User: Which surface of the target, the HTH-type transcriptional regulator GlvR from Thomasclavelia ramosa, does this nanobody cover?

Target sequence: MLINQLDDEIIKNLSQSELYILHYVYDHPDEVIDMSIQELAKAVAFSSATILRFCKKLNFSGFAEFKFALKQQNKEIANLKKPISSMDSITSLYDDID

Starting nanobody: QVQLVESGGGLVQAGDSLRLSCAASGRTFEVLLSGWFRQALGKEREFVAVIIWSIGYTYYTDSVKGRFTISRDNAKNTVYLQMNSLKPEDTAVYYCARLDFDVSDDGSGIEFTNYWGQGTQVTVSS

A model of the two together, with the target as the first chain:
């Protein structure tokens, strides 16, 4: 998860702009994974260079690696939901009754 | 104007606990960061603890790790400092601080504002 990339040295070195980007990403996680770096830069009112510095401070090589980590976080949250295979079995039983 | 008001300070014995509160009065803004600083007599103000508001990440100066806990209550717009196992070295005026943000009316920029409280005295006798 992205919070696991944070440590005290990273936090000490985040600028106000980078703290806002962190806030924005956590507040819009599903939207950010579908954005280009230019789209995110527009959404947070900063430059693409600022976005890149943010990613590198979190120890990613760039925005693409950052987005991959965010997508994996979203998948982990979604995978905590109930399995679908048991619903298919129940649906089959209802069809036989009718 | 936003004003930060600290409360919960006082005189205690070594080993005691105190809970400081910092409430914002006035107009509510979006919070990025909230924290506590302290200043002992004759010393420079020093960092104690910080919380990143949206994600709840906390960071502490080494001398208070394991004894102090920063937390927030979104509904009350309040930050707390739970101070356990207090030592005479913790004697200081404690200040809360907050970094807020506001998006400009035309959406073209983000404005950041720092707020500071007036401070509350904590005195720990040996």
């Amino acid at each position: 998860m992205l919070i696991n990339q944070l440590d005290d040295e990273i936090i000490k070195n985040l600028s106000q702009s980078e703290l806002y980007i962190l806030h924005y990403v956590y507040d819009h996680p599903d939207e950010v994974i579908d954005m280009s770096i230019q789209e995110l830069a527009k959404a947070v009112a900063f430059s693409s260079a600022t976005i890149l510095r943010f990613c590198k401070k979190l120890n990613f090589s760039g925005f693409a690696e950052f987005k991959f980590a965010l997508k994996q976080q979203n998948k982990e949250i979604a995978n905590l939901k109930k399995p679908i295979s048991s619903m298919d079995s129940i649906t089959s039983l209802y069809d036989d009754i009718d | 104007q936003v004003q930060l008001v600290e409360s919960g300070g006082g005189l205690v014995q070594a080993g005691d606990s105190l809970r400081l509160s910092c409430a914002a009065s006035g107009r509510t803004f979006e919070v990025l960061l909230s924290g506590w600083f302290r200043q002992a007599l004759g010393k420079e103000r020093e960092f104690v603890a910080v919380i990143i508001w949206s994600i709840g990440y906390t960071y502490y100066t080494d001398s208070v790790k394991g004894r102090f806990t920063i937390s927030r209550d979104n509904a009350k717009n309040t930050v707390y400092l739970q101070m356990n196992s207090l030592k005479p070295e913790d004697t200081a005026v404690y200040y809360c601080a907050r970094l807020d943000f506001d998006v400009s009316d035309d959406g073209s920029g983000i404005e950041f504002t720092n707020y500071w409280g007036q401070g509350t005295q904590v005195t720990v006798s040996s």

Model: It covers a mostly helical patch, from target L6, D7 and D8 through I11, K12 and Q16 to Y20, H23 and Y26, plus the loop residue F46. The binder's CDR2 lies mainly over the D8 and I11 end, while CDR1 and CDR3 gather around Y20. Numbering is sequential along each chain, with no antibody scheme. All structures and binding effects here come from computation, not measurement. Each step is compared with the parent sequence, the best design up to that point.

User: The first step is I55N+Y59L, in the binder's CDR2. I55 rests on target Y26, and Y59 on target D8 and K12. What happens?

Model: Predicted binding is sharply reduced, and the parent sequence stays. No reliable pose emerges. Polar asparagine may be a poor partner for the Y26 ring, but this step cannot separate the swaps.

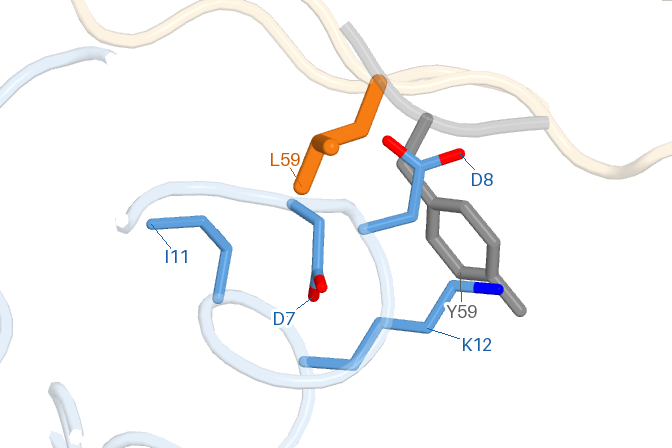
Y59L near target D7, D8, I11 and K12, with the old side chain gray, the new one orange and target residues blue. Each close-up shows one of several predicted models, with close polar atoms joined by dashes; the text goes by what most predictions agree on, which may be fewer bonds.

User: What about S54A+Y59L? S54, also in CDR2, only grazes target H23, and Y59 lies against D8 and K12.

Model: This pair is predicted to boost binding and becomes the parent sequence. A54 packs against H23, while L59 keeps the D8 and K12 contacts. Removing serine's hydroxyl may let the methyl settle against the ring. Since Y59L appears in both steps, I55N looks the likelier cause of the earlier loss.

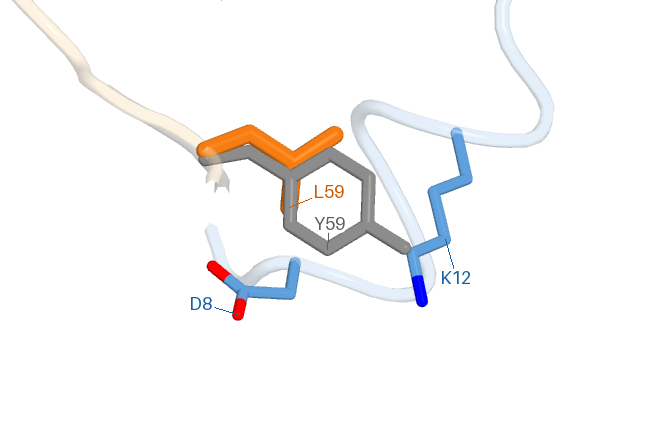
Y59L beside target D8 and K12, with the old binder laid onto the new pose.

User: Next is V31T+I110P. V31 in CDR1 brushes target H23, and I110 in CDR3 sits on target Y20 and F46.

Model: Predicted binding is improved, and both swaps carry forward. T31 still only brushes H23, P110 keeps both aromatic partners, and binder V103 now reaches Y20. Proline may steady the loop in a useful shape, though its share is not isolated.

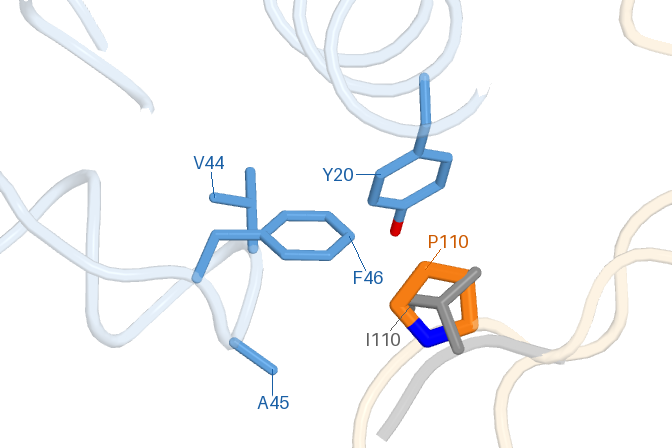
I110P with target Y20, V44, A45 and F46.

User: How does L99Q+F101Y fare? In CDR3, L99 touches target Q16, and F101 touches target Y20 and H23.

Model: It is predicted to diminish binding, so neither swap is kept. The pose shifts, with Q99 still on Q16 and Y101 on Y20 but off H23. Both swaps add polar groups, which may be costly to bury here.

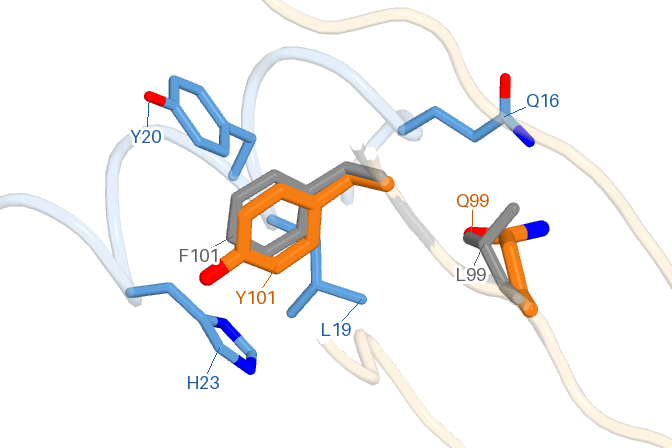
F101Y and L99Q with target Q16, L19, Y20 and H23.

User: And L59Y+V103P? In the parent sequence, L59 contacts target D8 and I11, and V103 contacts target Y20.

Model: Predicted binding is greatly reduced. In a shifted pose, Y59 touches D8 and K12 instead of I11, and P103 has no lasting contact. Giving up nonpolar packing at both sites could explain it, as could proline bending CDR3.

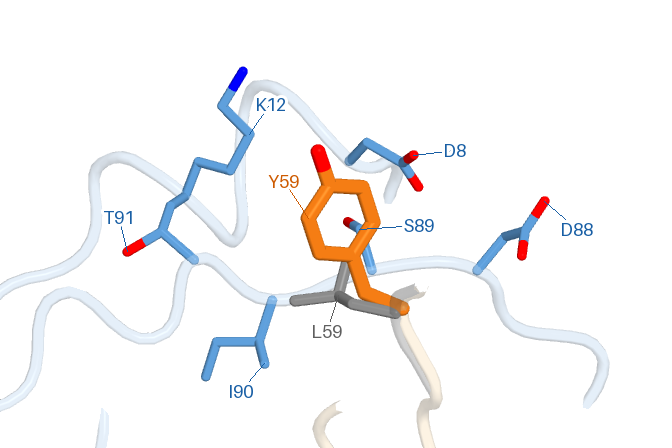
L59Y with target D8, K12 and D88 to T91, the old binder laid onto the new pose.

User: Consider L59N+L99V+F112S. L59 meets target D8 and I11, L99 meets Q16, and F112 in CDR3 spans target Q16, S17, Y20 and F46.

Model: Together they are predicted to diminish binding heavily, leaving no dependable pose. Each swap removes nonpolar surface. Losing the broad F112 ring is a plausible cause, but the others may contribute.

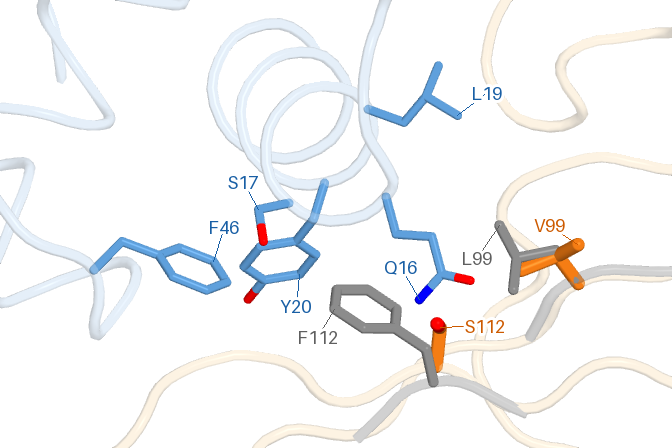
F112S and L99V near target Q16, S17, L19, Y20 and F46, with the variant laid onto the earlier design's pose.

User: What does L32M+F112Q do? L32 in CDR1 nestles among target L19, Y20 and H23, while F112 covers Q16, S17, Y20 and F46.

Model: Predicted binding is reduced by a wide margin, and the binder cannot be placed with confidence. Flexible methionine and polar glutamine may fail to reproduce the snug fit around Y20.

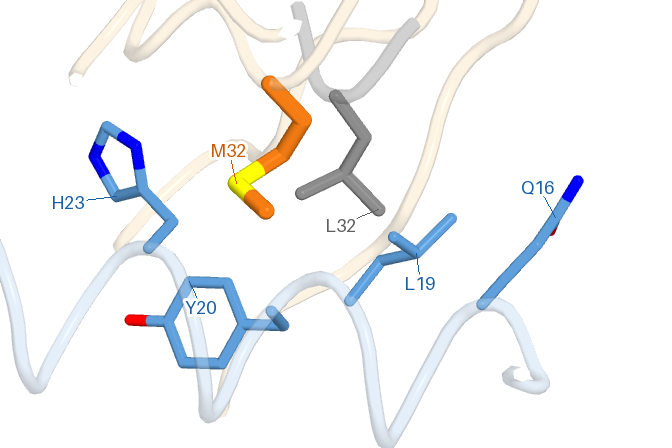
L32M with target Q16, L19, Y20 and H23.

User: Then comes I55L+G56D+T58Y, all in CDR2. I55 leans on target Y26, G56 has no regular partner, and T58 skims target D8.

Model: Predicted binding is improved, making this the new parent sequence. L55 reaches target L22 as well as Y26, whereas D56 and Y58 add no firm contact. Binder framework residue F47 picks up K12, and binder Y57 lets go of L6. Leucine's different branching may suit the nonpolar patch at L22, although the gain belongs to the trio.

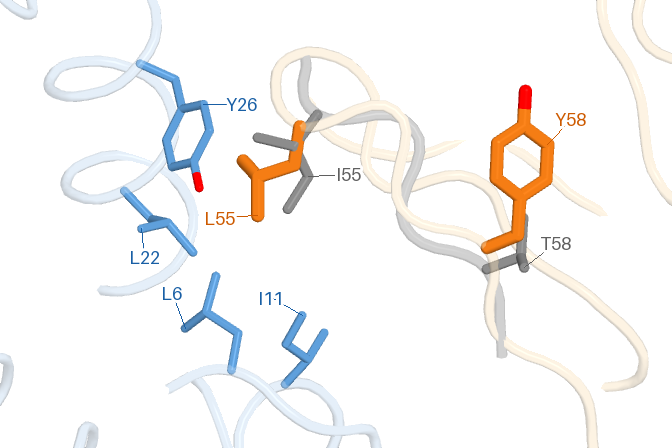
I55L and T58Y with target L6, I11, L22 and Y26.

User: What follows from L32S+S108Y? L32 sits against target L19, Y20 and H23, and S108 in CDR3 hardly reaches target A45.

Model: The pair is predicted to diminish binding severely, with no trustworthy pose. Serine probably leaves a gap where leucine fits, and a bulky tyrosine might also crowd the loop.

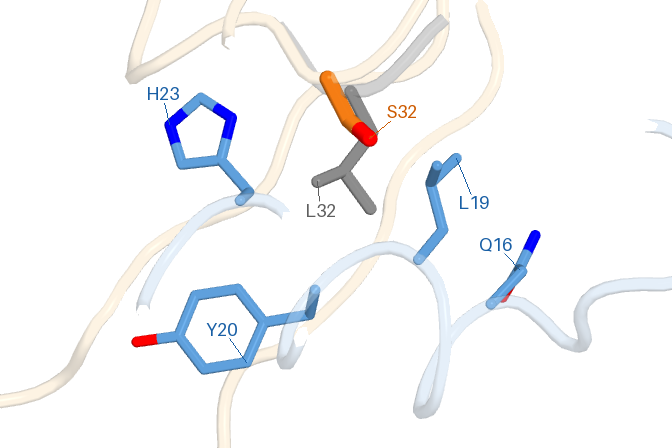
L32S with target Q16, L19, Y20 and H23.

User: Take Y57S+F112I. Y57 packs against target D7 and I11 and hydrogen-bonds to D8, including its backbone. F112 now lies on Q16, S17 and Y20.

Model: Predicted binding is much reduced. The pose moves, S57 holds no steady contact, and I112 retains only Q16. Binder L55 trades L22 for L6, and L59 loses K12. The smaller side chains seem unable to span what the rings cover.

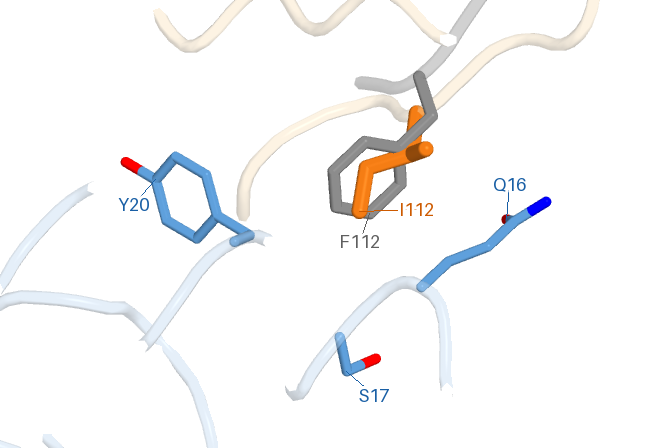
F112I with target Q16, S17 and Y20.

User: How about L32F+P110V? L32 touches target L19, Y20 and H23, and P110 touches Y20 and F46.

Model: These swaps are predicted to diminish binding strongly, and no convincing pose remains. Both are nonpolar, so shape may matter: phenylalanine could overfill the site at 32, and valine lacks proline's backbone constraint.

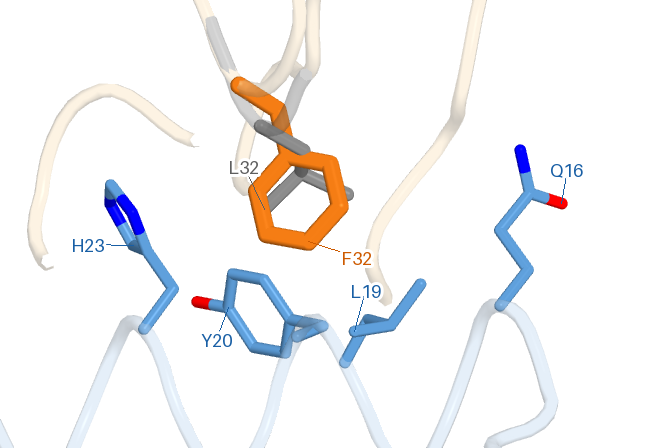
L32F with target Q16, L19, Y20 and H23.

User: And G109R+F112L in CDR3? G109 just grazes target A45, while F112 rests on Q16, S17 and Y20.

Model: Predicted binding is substantially reduced. R109 reaches F46, binder I52 gains L19, and binder N114 hydrogen-bonds to Q16. However, L112 keeps only Q16, and Y57 loses D7. The additions apparently cannot replace an aromatic ring against Y20, though losing glycine's flexibility may also hurt.

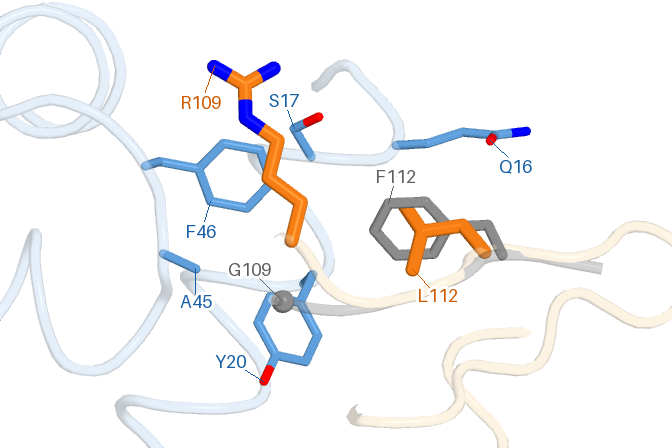
F112L and G109R with target Q16, S17, Y20, A45 and F46.

User: What of L59I+F101Y+P110S? L59 now contacts target D8, I11 and K12. F101 contacts Y20 and H23, and P110 contacts Y20 and F46.

Model: Predicted binding is steeply reduced, with no settled pose. F101Y appears in an earlier loss too, so its hydroxyl is a suspect. Serine's polarity and isoleucine's branching could also disturb the packing.

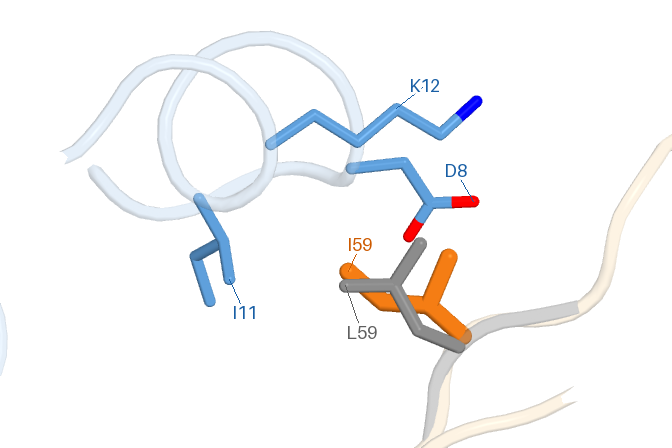
L59I near target D8, I11 and K12, with the variant laid onto the earlier design's pose.

User: Next, I52R+L99I+N114I. I52 in CDR2 packs against target I11. In CDR3, L99 rests on target Q16, which N114 only brushes.

Model: The combination is predicted to diminish binding greatly, and the binder's placement becomes uncertain. A long, charged arginine probably suits the nonpolar spot by I11 poorly, but it is not tested alone.

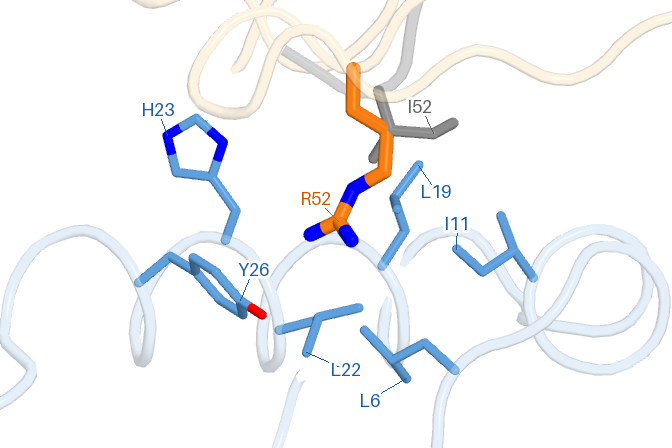
I52R near target L6, I11, L19, L22, H23 and Y26, with the variant laid onto the earlier design's pose.

User: Where does L32F+L99R+F101K lead? L32 meets target L19, Y20 and H23, L99 meets Q16, and F101 meets Y20 and H23.

Model: Predicted binding is drastically reduced, without a credible pose. Positive charges enter a patch that offers no acidic partner among these contacts, and the larger residue at 32 may add crowding.

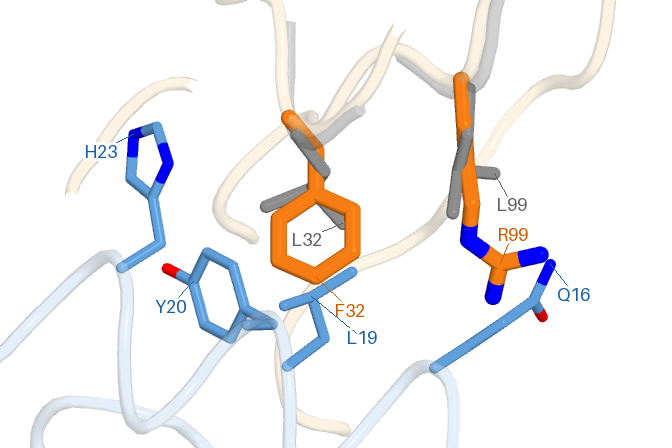
L32F and L99R near target Q16, L19, Y20 and H23, with the variant laid onto the earlier design's pose.

User: What happens with Y57R+P110T? Y57 hydrogen-bonds to target D8 and touches D7 and I11, while P110 lies on Y20 and F46.

Model: It is predicted to diminish binding considerably. R57 forms a salt bridge with D8, hydrogen-bonds to the L6 backbone and keeps I11. T110 retains its partners and bonds to the target's V44 backbone, and F112 regains F46. Binder framework residue K65 loses its salt bridge with D8, so arginine may merely displace it. The contacts do not explain so large a drop.

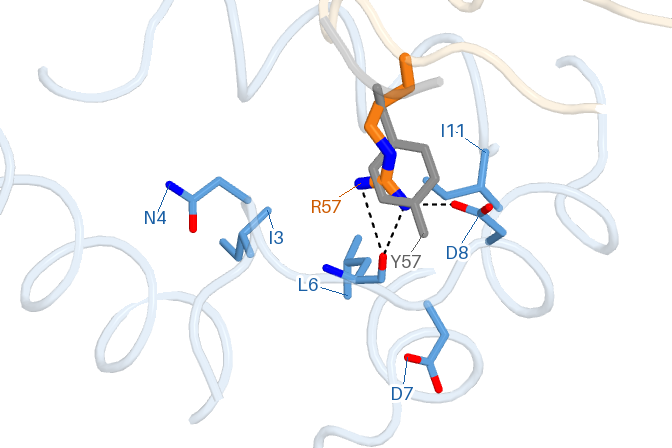
Y57R with target I3, N4, L6, D7, D8 and I11.

User: And Y58P+F101G+G107H? Y58 skims target D8, F101 packs against Y20 and H23, and G107 in CDR3 skims target A45.

Model: Predicted binding is reduced, again by a lot. P58 still skims D8, G101 scarcely reaches Y20, and H107 has no stable partner. Binder E30 gains a hydrogen bond to H23, but F47 loses K12 and Y57 loses D7. Removing the F101 ring likely leaves a hollow, and proline may distort CDR2.

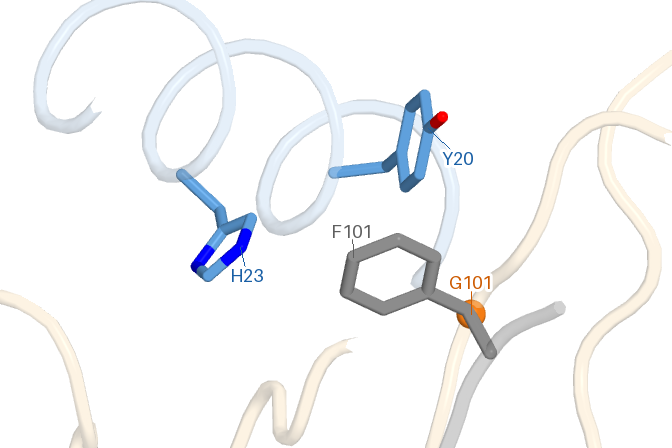
F101G with target Y20 and H23.

User: Which design is best overall?

Model: The one carrying S54A+Y59L, V31T+I110P and I55L+G56D+T58Y. Its predicted binding is greatly improved over the start, and its interface is modelled with confidence.

Final nanobody: QVQLVESGGGLVQAGDSLRLSCAASGRTFETLLSGWFRQALGKEREFVAVIIWALDYYLYTDSVKGRFTISRDNAKNTVYLQMNSLKPEDTAVYYCARLDFDVSDDGSGPEFTNYWGQGTQVTVSS

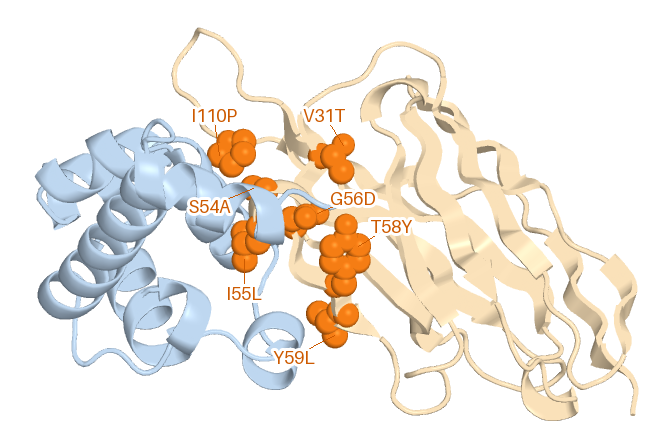
The whole final complex, with the target pale blue, the binder pale orange and side chains that differ from the start as orange spheres.

User: So what does this target want from a binder?

Model: The predictions favor close nonpolar packing around target Y20 and H23. That means leucine at binder 32, phenylalanine at 101 and 112, alanine at 54, valine at 103 and proline at 110, which also covers F46. Leucine at 99 serves target Q16.

At the other end, they favor binder Y57 hydrogen-bonding to target D8, with K65 supplying a salt bridge. Aliphatic side chains complete the fit: I52 on target I11, L59 on D8, I11 and K12, and L55 on L22 and Y26.

They disfavor shrinking the rings at 57, 101 and 112, reshaping L32, and putting polar or charged groups at the nonpolar sites, even when new hydrogen bonds appear. Because every step combines swaps, each single-position preference remains an inference.